# Side-chain preferences of a minibinder against Cysteiniphilum cytidine deaminase

A loop arginine, met by three acidic side chains and two tyrosines of the starting binder, distinguishes this site on cytidine deaminase from Cysteiniphilum. The rest of the site consists mostly of loops, together with a helical phenylalanine and proline. The binder is a helical protein of 63 residues. All structures and binding effects described here are computed, and none has been measured.

Target sequence: MHEINEVFRKLQVLKKRAYAPYSNFSVAAMIELKNGDVHEGVNVENASFPVGSCAEMVAINAAVASGARKGDFKAIYVTADARNPVTPCGACRQVMAEFFDNDVVIHLFNQDGTEHEQYSIDHLLPERFCL

Starting binder: DEAERERAIQSAHYLMREPNPSKEAIEAAIKIFEDYLASGDTYYAENARLMIEMARRELKRLQ

This is the structural model for those sequences.
């Protein structure tokens, strides 16, 4: 994935597949691996809200199910139904910390792509829990 | 202001998404969404109403 505008356009299409009937707040995430493979995620809500899955976790878990491990990740790209770029929740930051080296670029877009922010996992979660 | 309202809405969503949220956390989220609705900013008004409904349902489950 080489052009940021093309990535954002793909994120917008992907976001339409989110399952968010309880909040109408949709999120899409795309993982890019160093080998060029891409894995997608959307949020999947549940009637018991804490049981739902965030888009970032879905995308990372799909990459791991394909065989990806720490060191294989290049970037993640996220958009949500928000006026400004939305940072991941604490649970998603911890999942990112498990698999992302600090060279992985976290791209966050607002709903219409007019705002774009970039982070590393150390920026978002400066005191990681590591064993 | 708008940035403060954005941050408040985000924090209320995070409170609702914590594993095993406490009754107090859910009540705090409801207050934030209610304050948002009172602010006159309509961008997230539908989301705020839906989240209050969900939060109150979750509170009943915890009783």
């Amino acid at each position: 994935m080489h052009e940021i505008n093309e990535v954002f356009r793909k994120l917008q299409v992907l976001k339409k597949r989110a399952y968010a009937p309880y909040s109408n707040f949709s999120v899409a995430a795309m993982i890019e691996l160093k080998n060029g493979d891409v894995h997608e995620g959307v949020n999947v809500e549940n009637a018991s809200f804490p049981v739902g899955s965030c888009a970032e976790m879905v995308a990372i878990n799909a990459a791991v199910a394909s065989g990806a491990r720490k060191g294989d990740f290049k970037a993640i790209y996220v958009t949500a139904d928000a006026r400004n770029p939305v940072t991941p929740c604490g649970a998603c930051r911890q999942v990112m910390a498990e698999f992302f080296d600090n060279d992985v670029v976290i791209h966050l877009f607002n709903q219409d792509g007019t705002e774009h922010e970039q982070y590393s996992i150390d920026h978002l979660l400066p005191e990681r829990f590591c064993l | 202001d708008e940035a403060e309202r954005e941050r408040a809405i985000q924090s209320a969503h995070y409170l609702m998404r914590e594993p095993n949220p406490s009754k107090e956390a859910i009540e705090a989220a409801i207050k934030i969404f209610e304050d948002y609705l009172a602010s006159g900013d309509t961008y997230y008004a539908e989301n705020a109403r839906l989240m209050i409904e969900m939060a109150r349902r979750e509170l009943k489950r915890l009783q």

Initially, binder Glu2, Glu6 and Asp41 form salt bridges with target Arg83, while binder Tyr43 and Tyr44 lie against it. The binder's first helix also reaches target residues 87–89 and Phe49, and its third covers target residues 22–24 and Phe49. Each mutant is made from the current lead, at first the starting binder, and compared with it. Mutations always refer to the binder.

(1) Q10N+Y14D ranks level with the starting binder and is not retained. Asp14 still touches target Cys89 but loses the tyrosine's hydrogen bonds to Thr87 and packing against Pro88, while position 10 remains peripheral. Binder Glu6 trades its Arg83 salt bridge for a hydrogen bond to the target's Asn84 backbone. The contacts do not clearly explain why these losses cost so little.

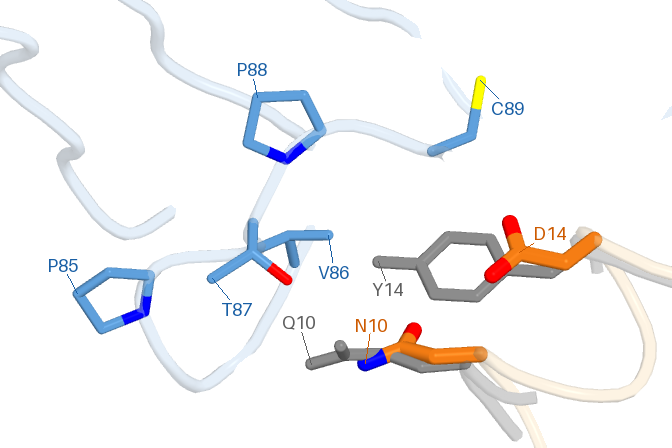
Q10N+Y14D beside target Pro85 to Cys89, with old side chains gray, new ones orange and target residues blue. The close-ups each come from a single predicted structure, whose polar contacts are dashed; the text follows the consensus of the predictions, so the two can differ.

(2) E6I+Y43M+E46S scores far below the current lead. The original residues supply a salt bridge to target Arg83 and hydrogen bonds to Gln111 and Asn24, respectively. The mutant cannot be placed reliably on the target. Losing several polar anchors is a plausible cause, although no single mutation can be blamed.

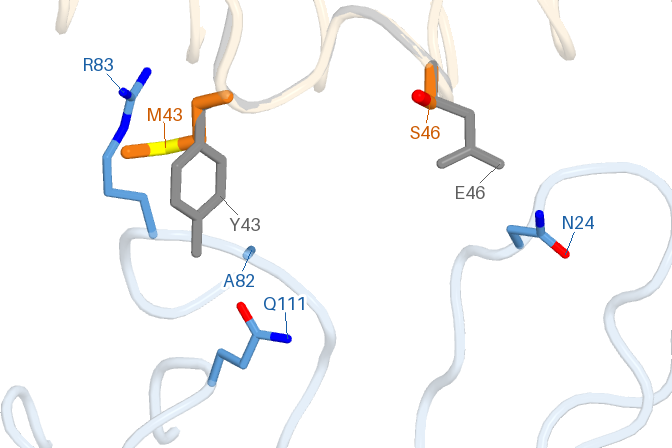
Y43M+E46S laid onto the earlier pose, near target Asn24, Ala82, Arg83 and Gln111.

(3) With H13R, predicted affinity rises, and the mutant becomes the current lead. His13, in the first helix, has no stable partner, whereas arginine rests against target Phe25. Its longer side chain probably spans a gap to the aromatic ring.

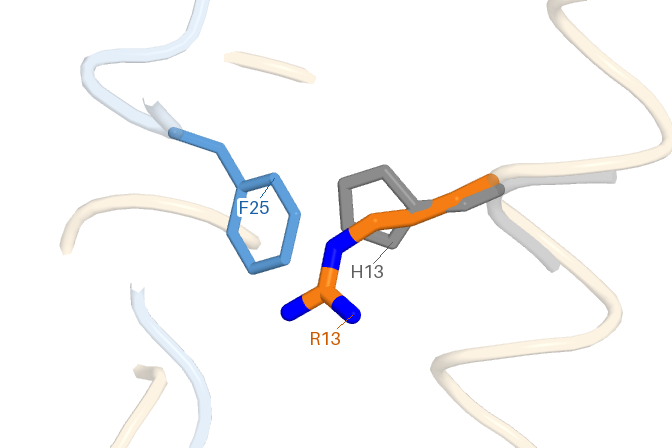
H13R beside target Phe25.

(4) E2Y+R13F leaves the prediction essentially unchanged and is set aside. Tyr2 stays against target Arg83 but cannot form the glutamate's salt bridge. Phe13 keeps the contact with target Phe25 and adds Ser23 and Phe49. Wider packing may offset the lost charge pair, but the effects are not separated.

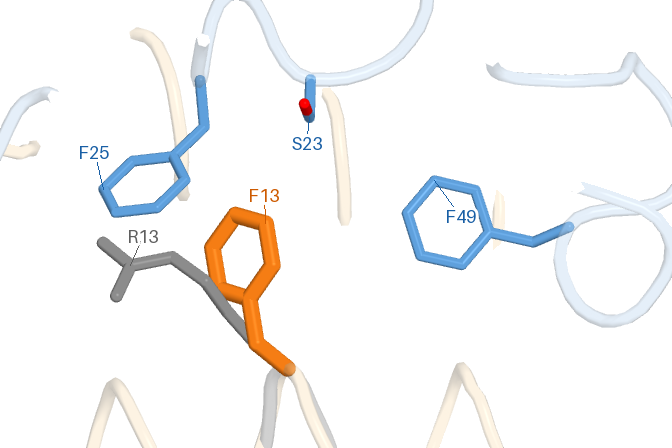
R13F with target Ser23, Phe25 and Phe49.

(5) M16Q ranks far worse. Met16, in the first helix, lies against target Phe49, and with glutamine no dependable binding arrangement emerges. In this background, a polar amide seems a poor substitute for methionine beside the ring.

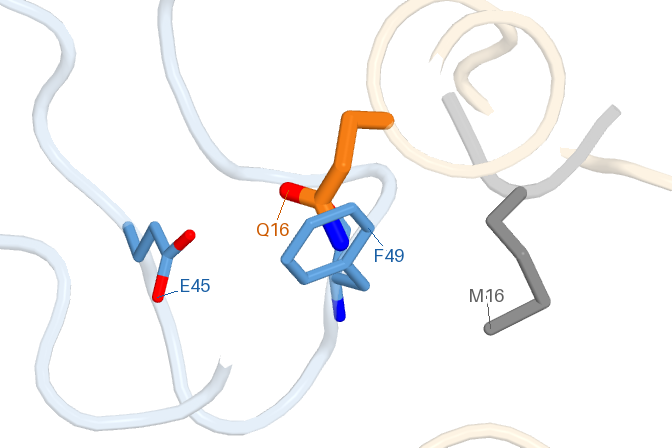
M16Q laid onto the earlier pose, near target Glu45 and Phe49.

(6) M51Q comes out behind in the prediction. From the third helix, Met51 touches target Ser23 and Phe49, but glutamine keeps only Ser23. Binder Tyr44 also loses its packing against target Arg83. Reduced nonpolar cover of Phe49 probably outweighs the contacts gained by binder Leu50 and Met54.

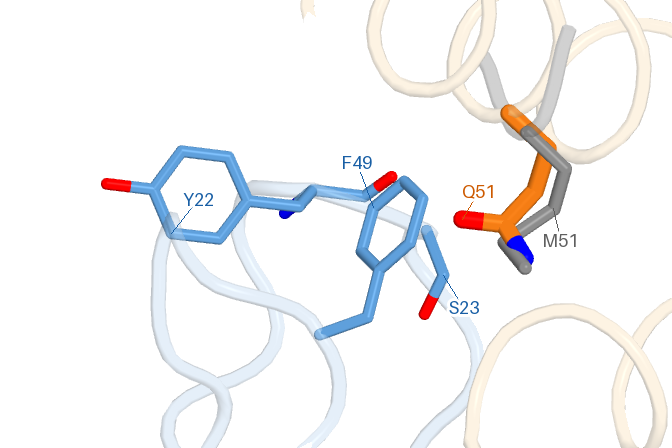
M51Q with target Tyr22, Ser23 and Phe49.

(7) R17M scores above the current lead and replaces it. Both side chains reach target Phe49 from the first helix, and binder Met54 now also meets target Ala47. Methionine presumably covers the ring without the cost of partly burying a charge.

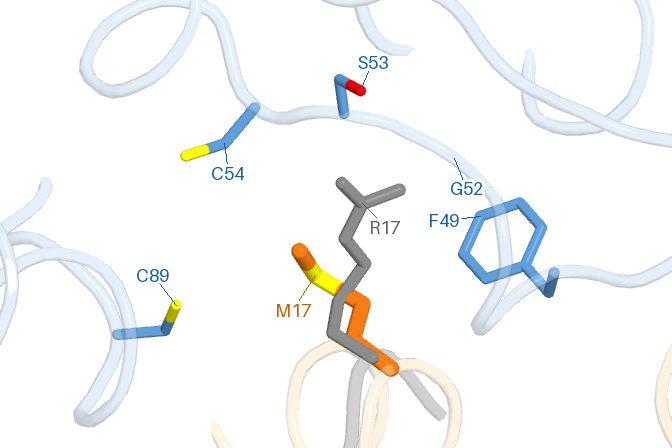
R17M among target Phe49, Gly52, Ser53, Cys54 and Cys89.

(8) E6D+Y14F ranks about the same and is not carried forward. Asp6 preserves the salt bridge to target Arg83, adding packing there and a hydrogen bond to Asn84, although binder Arg5 now lies near the like-charged Arg83. Phe14 stays against target Pro88 and Cys89 without the tyrosine's hydrogen bonds to the target backbone. The hydroxyl appears dispensable, unless Asp6 compensates.

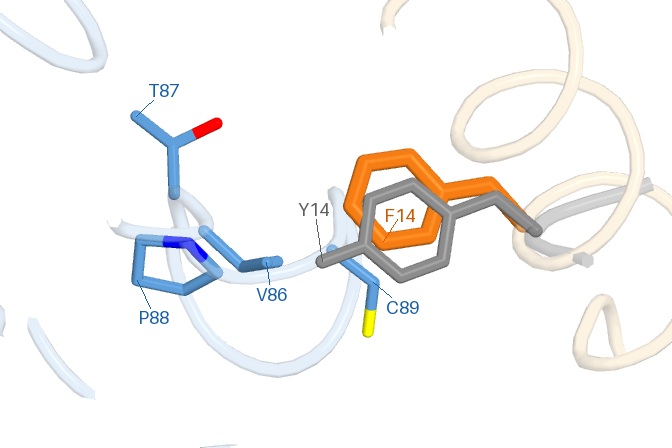
Y14F beside target Val86, Thr87, Pro88 and Cys89.

(9) M16Q+Y43F+M54G is more likely to bind, by the model, and becomes the current lead. Phe43 keeps its loop against target Ala82 and Arg83 but gives up the hydrogen bond to Gln111. Binder positions 16, 17 and 54 largely withdraw from target Phe49. Meanwhile, binder Leu50 gains target Tyr22, and binder Arg57 and Glu58 hydrogen-bond to the target's Ala47 backbone and Ser48, respectively. Removing the bulk of Met54 may let the third helix settle differently, which could explain why M16Q, so damaging alone, is tolerated here.

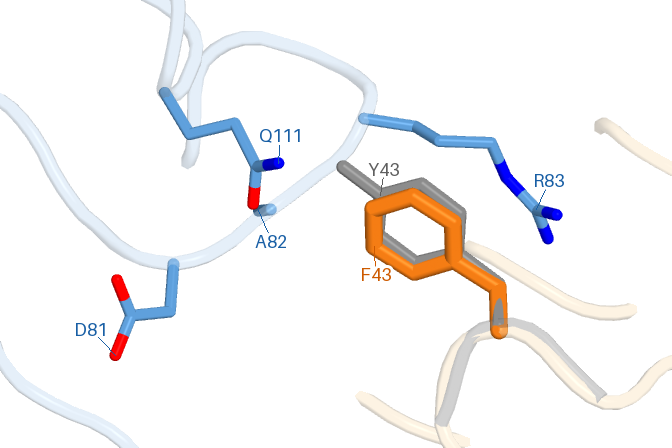
Y43F with target Asp81, Ala82, Arg83 and Gln111.

(10) I9V makes no appreciable difference to the prediction, so Ile9 stays. Neither side chain has a lasting contact with the target, consistent with this first-helix position lying outside the interface.

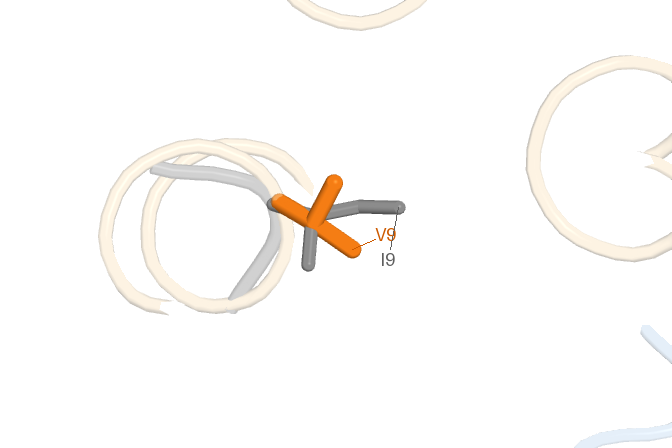
I9V, with no target residue near enough to be drawn.

(11) E6D+L50R scores on a par with the current lead, which is kept. Arg50 preserves leucine's packing along target Tyr22, Ser23 and Asn24 and adds a hydrogen bond to the backbone of target Pro21, but binder Glu46 loses its bond to Asn24. Asp6 maintains the glutamate's polar contacts. Gains and losses may roughly cancel.

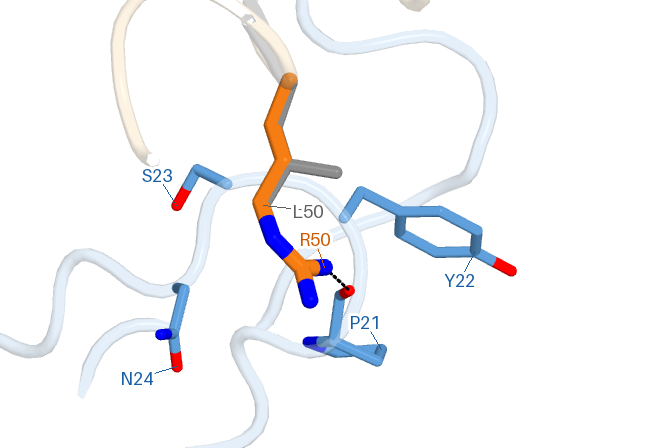
L50R along target Pro21, Tyr22, Ser23 and Asn24.

(12) With L50Q, predicted affinity falls sharply. Glutamine still lies against target Tyr22 and Ser23 and hydrogen-bonds to target Asn24 and the Pro21 backbone, while binder Glu46 again loses its bond. The tolerated arginine mutant shares that loss, so it cannot be the whole explanation. Leucine and arginine both pack against Asn24 and may offer more hydrocarbon surface, though arginine was accompanied by E6D.

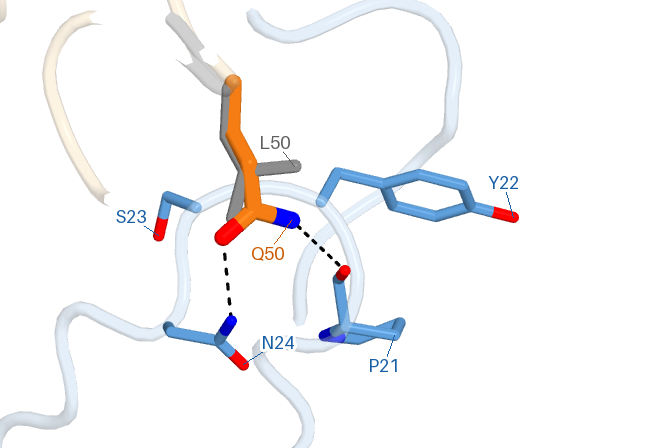
L50Q along target Pro21, Tyr22, Ser23 and Asn24.

(13) E18W ranks worse than the current lead. Glu18, in a binder loop, only grazes target Pro50, whereas tryptophan lies against target Gly90 and Ala91. The added contacts do not account for the decline.

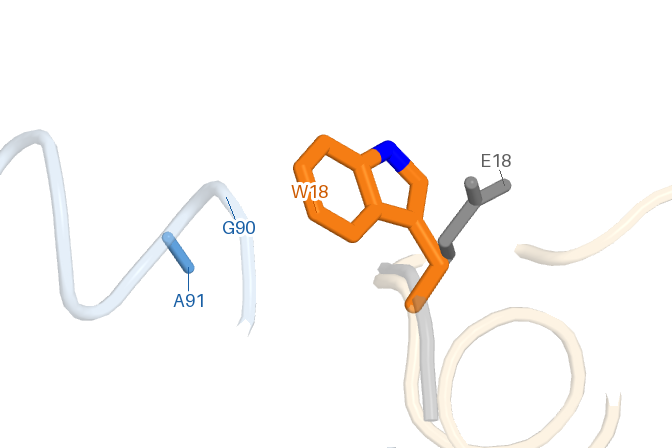
E18W beside target Gly90 and Ala91.

(14) F43E+E58W comes out far behind in the prediction, and the binder sits differently on the target. Glu43 loses the ring's contacts with target Ala82 and Arg83, despite carrying a charge complementary to the arginine. Trp58 exchanges a hydrogen bond to target Ser48 for packing against Phe49 and Pro50. Either mutation could drive the shift.

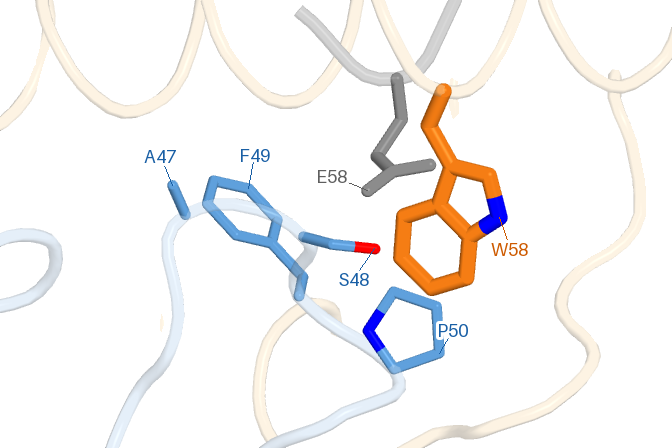
E58W with target Ala47, Ser48, Phe49 and Pro50.

(15) E6D+A55G ranks better, and both mutations are carried forward. Asp6 keeps the salt bridge to target Arg83 and the hydrogen bond to Asn84, and both it and binder Tyr44 gain packing against Arg83. Position 55, in the third helix, has no stable target contact before or after. Since earlier mutants containing E6D were neutral, glycine may contribute indirectly, or their other mutations may have masked a benefit.

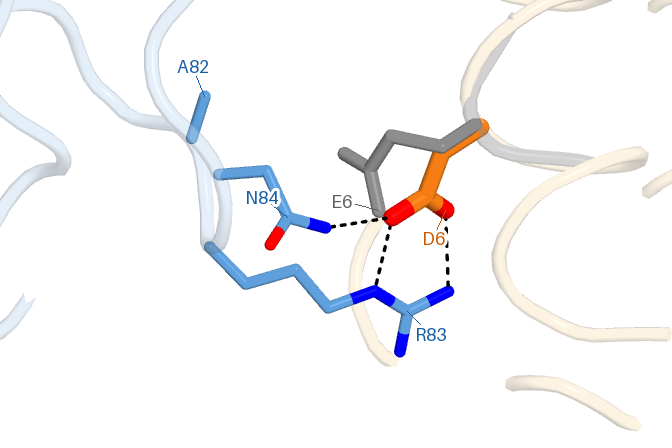
E6D beside target Ala82, Arg83 and Asn84.

(16) D6N+Y44H+L50V is far less likely to bind, by the model. Neutral Asn6 loses target Arg83 and Asn84. His44 gives up the tyrosine's packing and its hydrogen bond to the Arg83 backbone, and the shorter Val50 only brushes target Tyr22 and Phe49. Loosening the hold on two target loops at once probably explains the size of the decline.

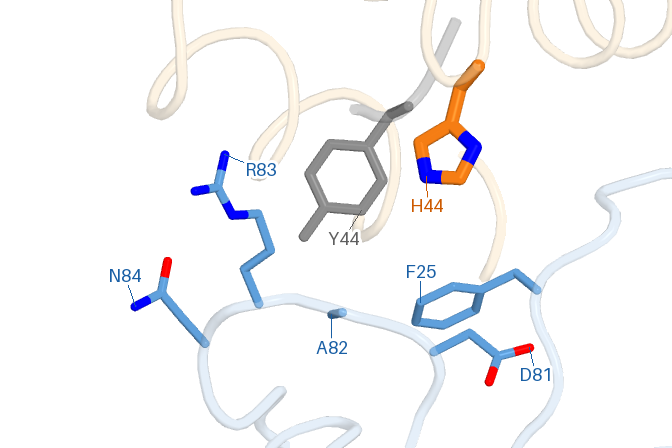
Y44H with target Phe25 and Asp81 to Asn84.

(17) D6L+A29Y scores far below the current lead and yields no trustworthy model of the complex. Leucine cannot reproduce the aspartate's polar bonds to target Arg83 and Asn84. Ala29, in the second helix, has no regular target partner, but a bulky tyrosine there might disturb the binder's fold, so the cause remains unresolved.

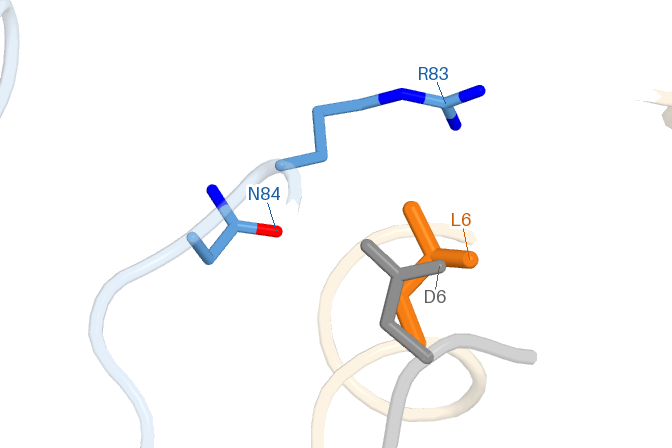
D6L laid onto the earlier pose, near target Arg83 and Asn84.

The best design overall is mutant 15, which carries E6D+H13R+M16Q+R17M+Y43F+M54G+A55G. It ranks far better than the starting binder, and its interface is predicted with confidence.

Final binder: DEAERDRAIQSARYLQMEPNPSKEAIEAAIKIFEDYLASGDTFYAENARLMIEGGRRELKRLQ

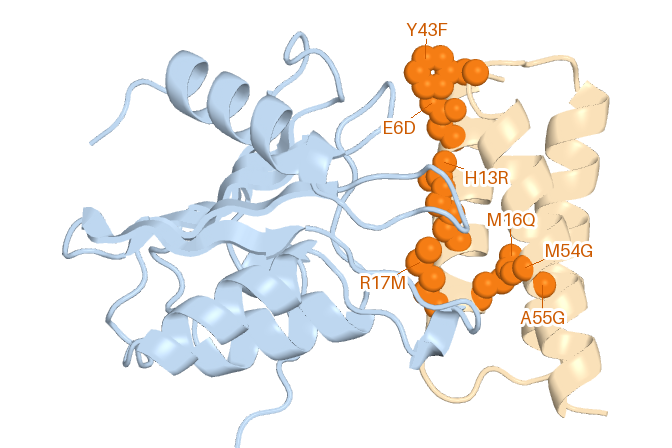
The final complex, with the target pale blue, the binder pale orange and side chains that differ from the start as orange spheres.

The predictions favor a binder that surrounds target Arg83 with acidic side chains at positions 2, 6 and 41 and aromatic rings at 43 and 44. Along target residues 22–25, they favor a long side chain such as arginine at binder position 13, and leucine at 50, where arginine also appears tolerable. Near target Phe49, methionine is preferred to arginine at binder position 17 and to glutamine at 51. Glycines at 54 and 55, each tested only in combination, accompany hydrogen bonds from binder Arg57, Glu58 and Arg61 to target Ala47 and Ser48. Binder position 14 seems permissive despite its contacts.

The predictions disfavor glutamine at 50 or 51, glutamine alone at 16, and tryptophan at 18. Every combination that removes the charge at 6 or the ring at 43 ranks far worse, although neither loss is tested by itself.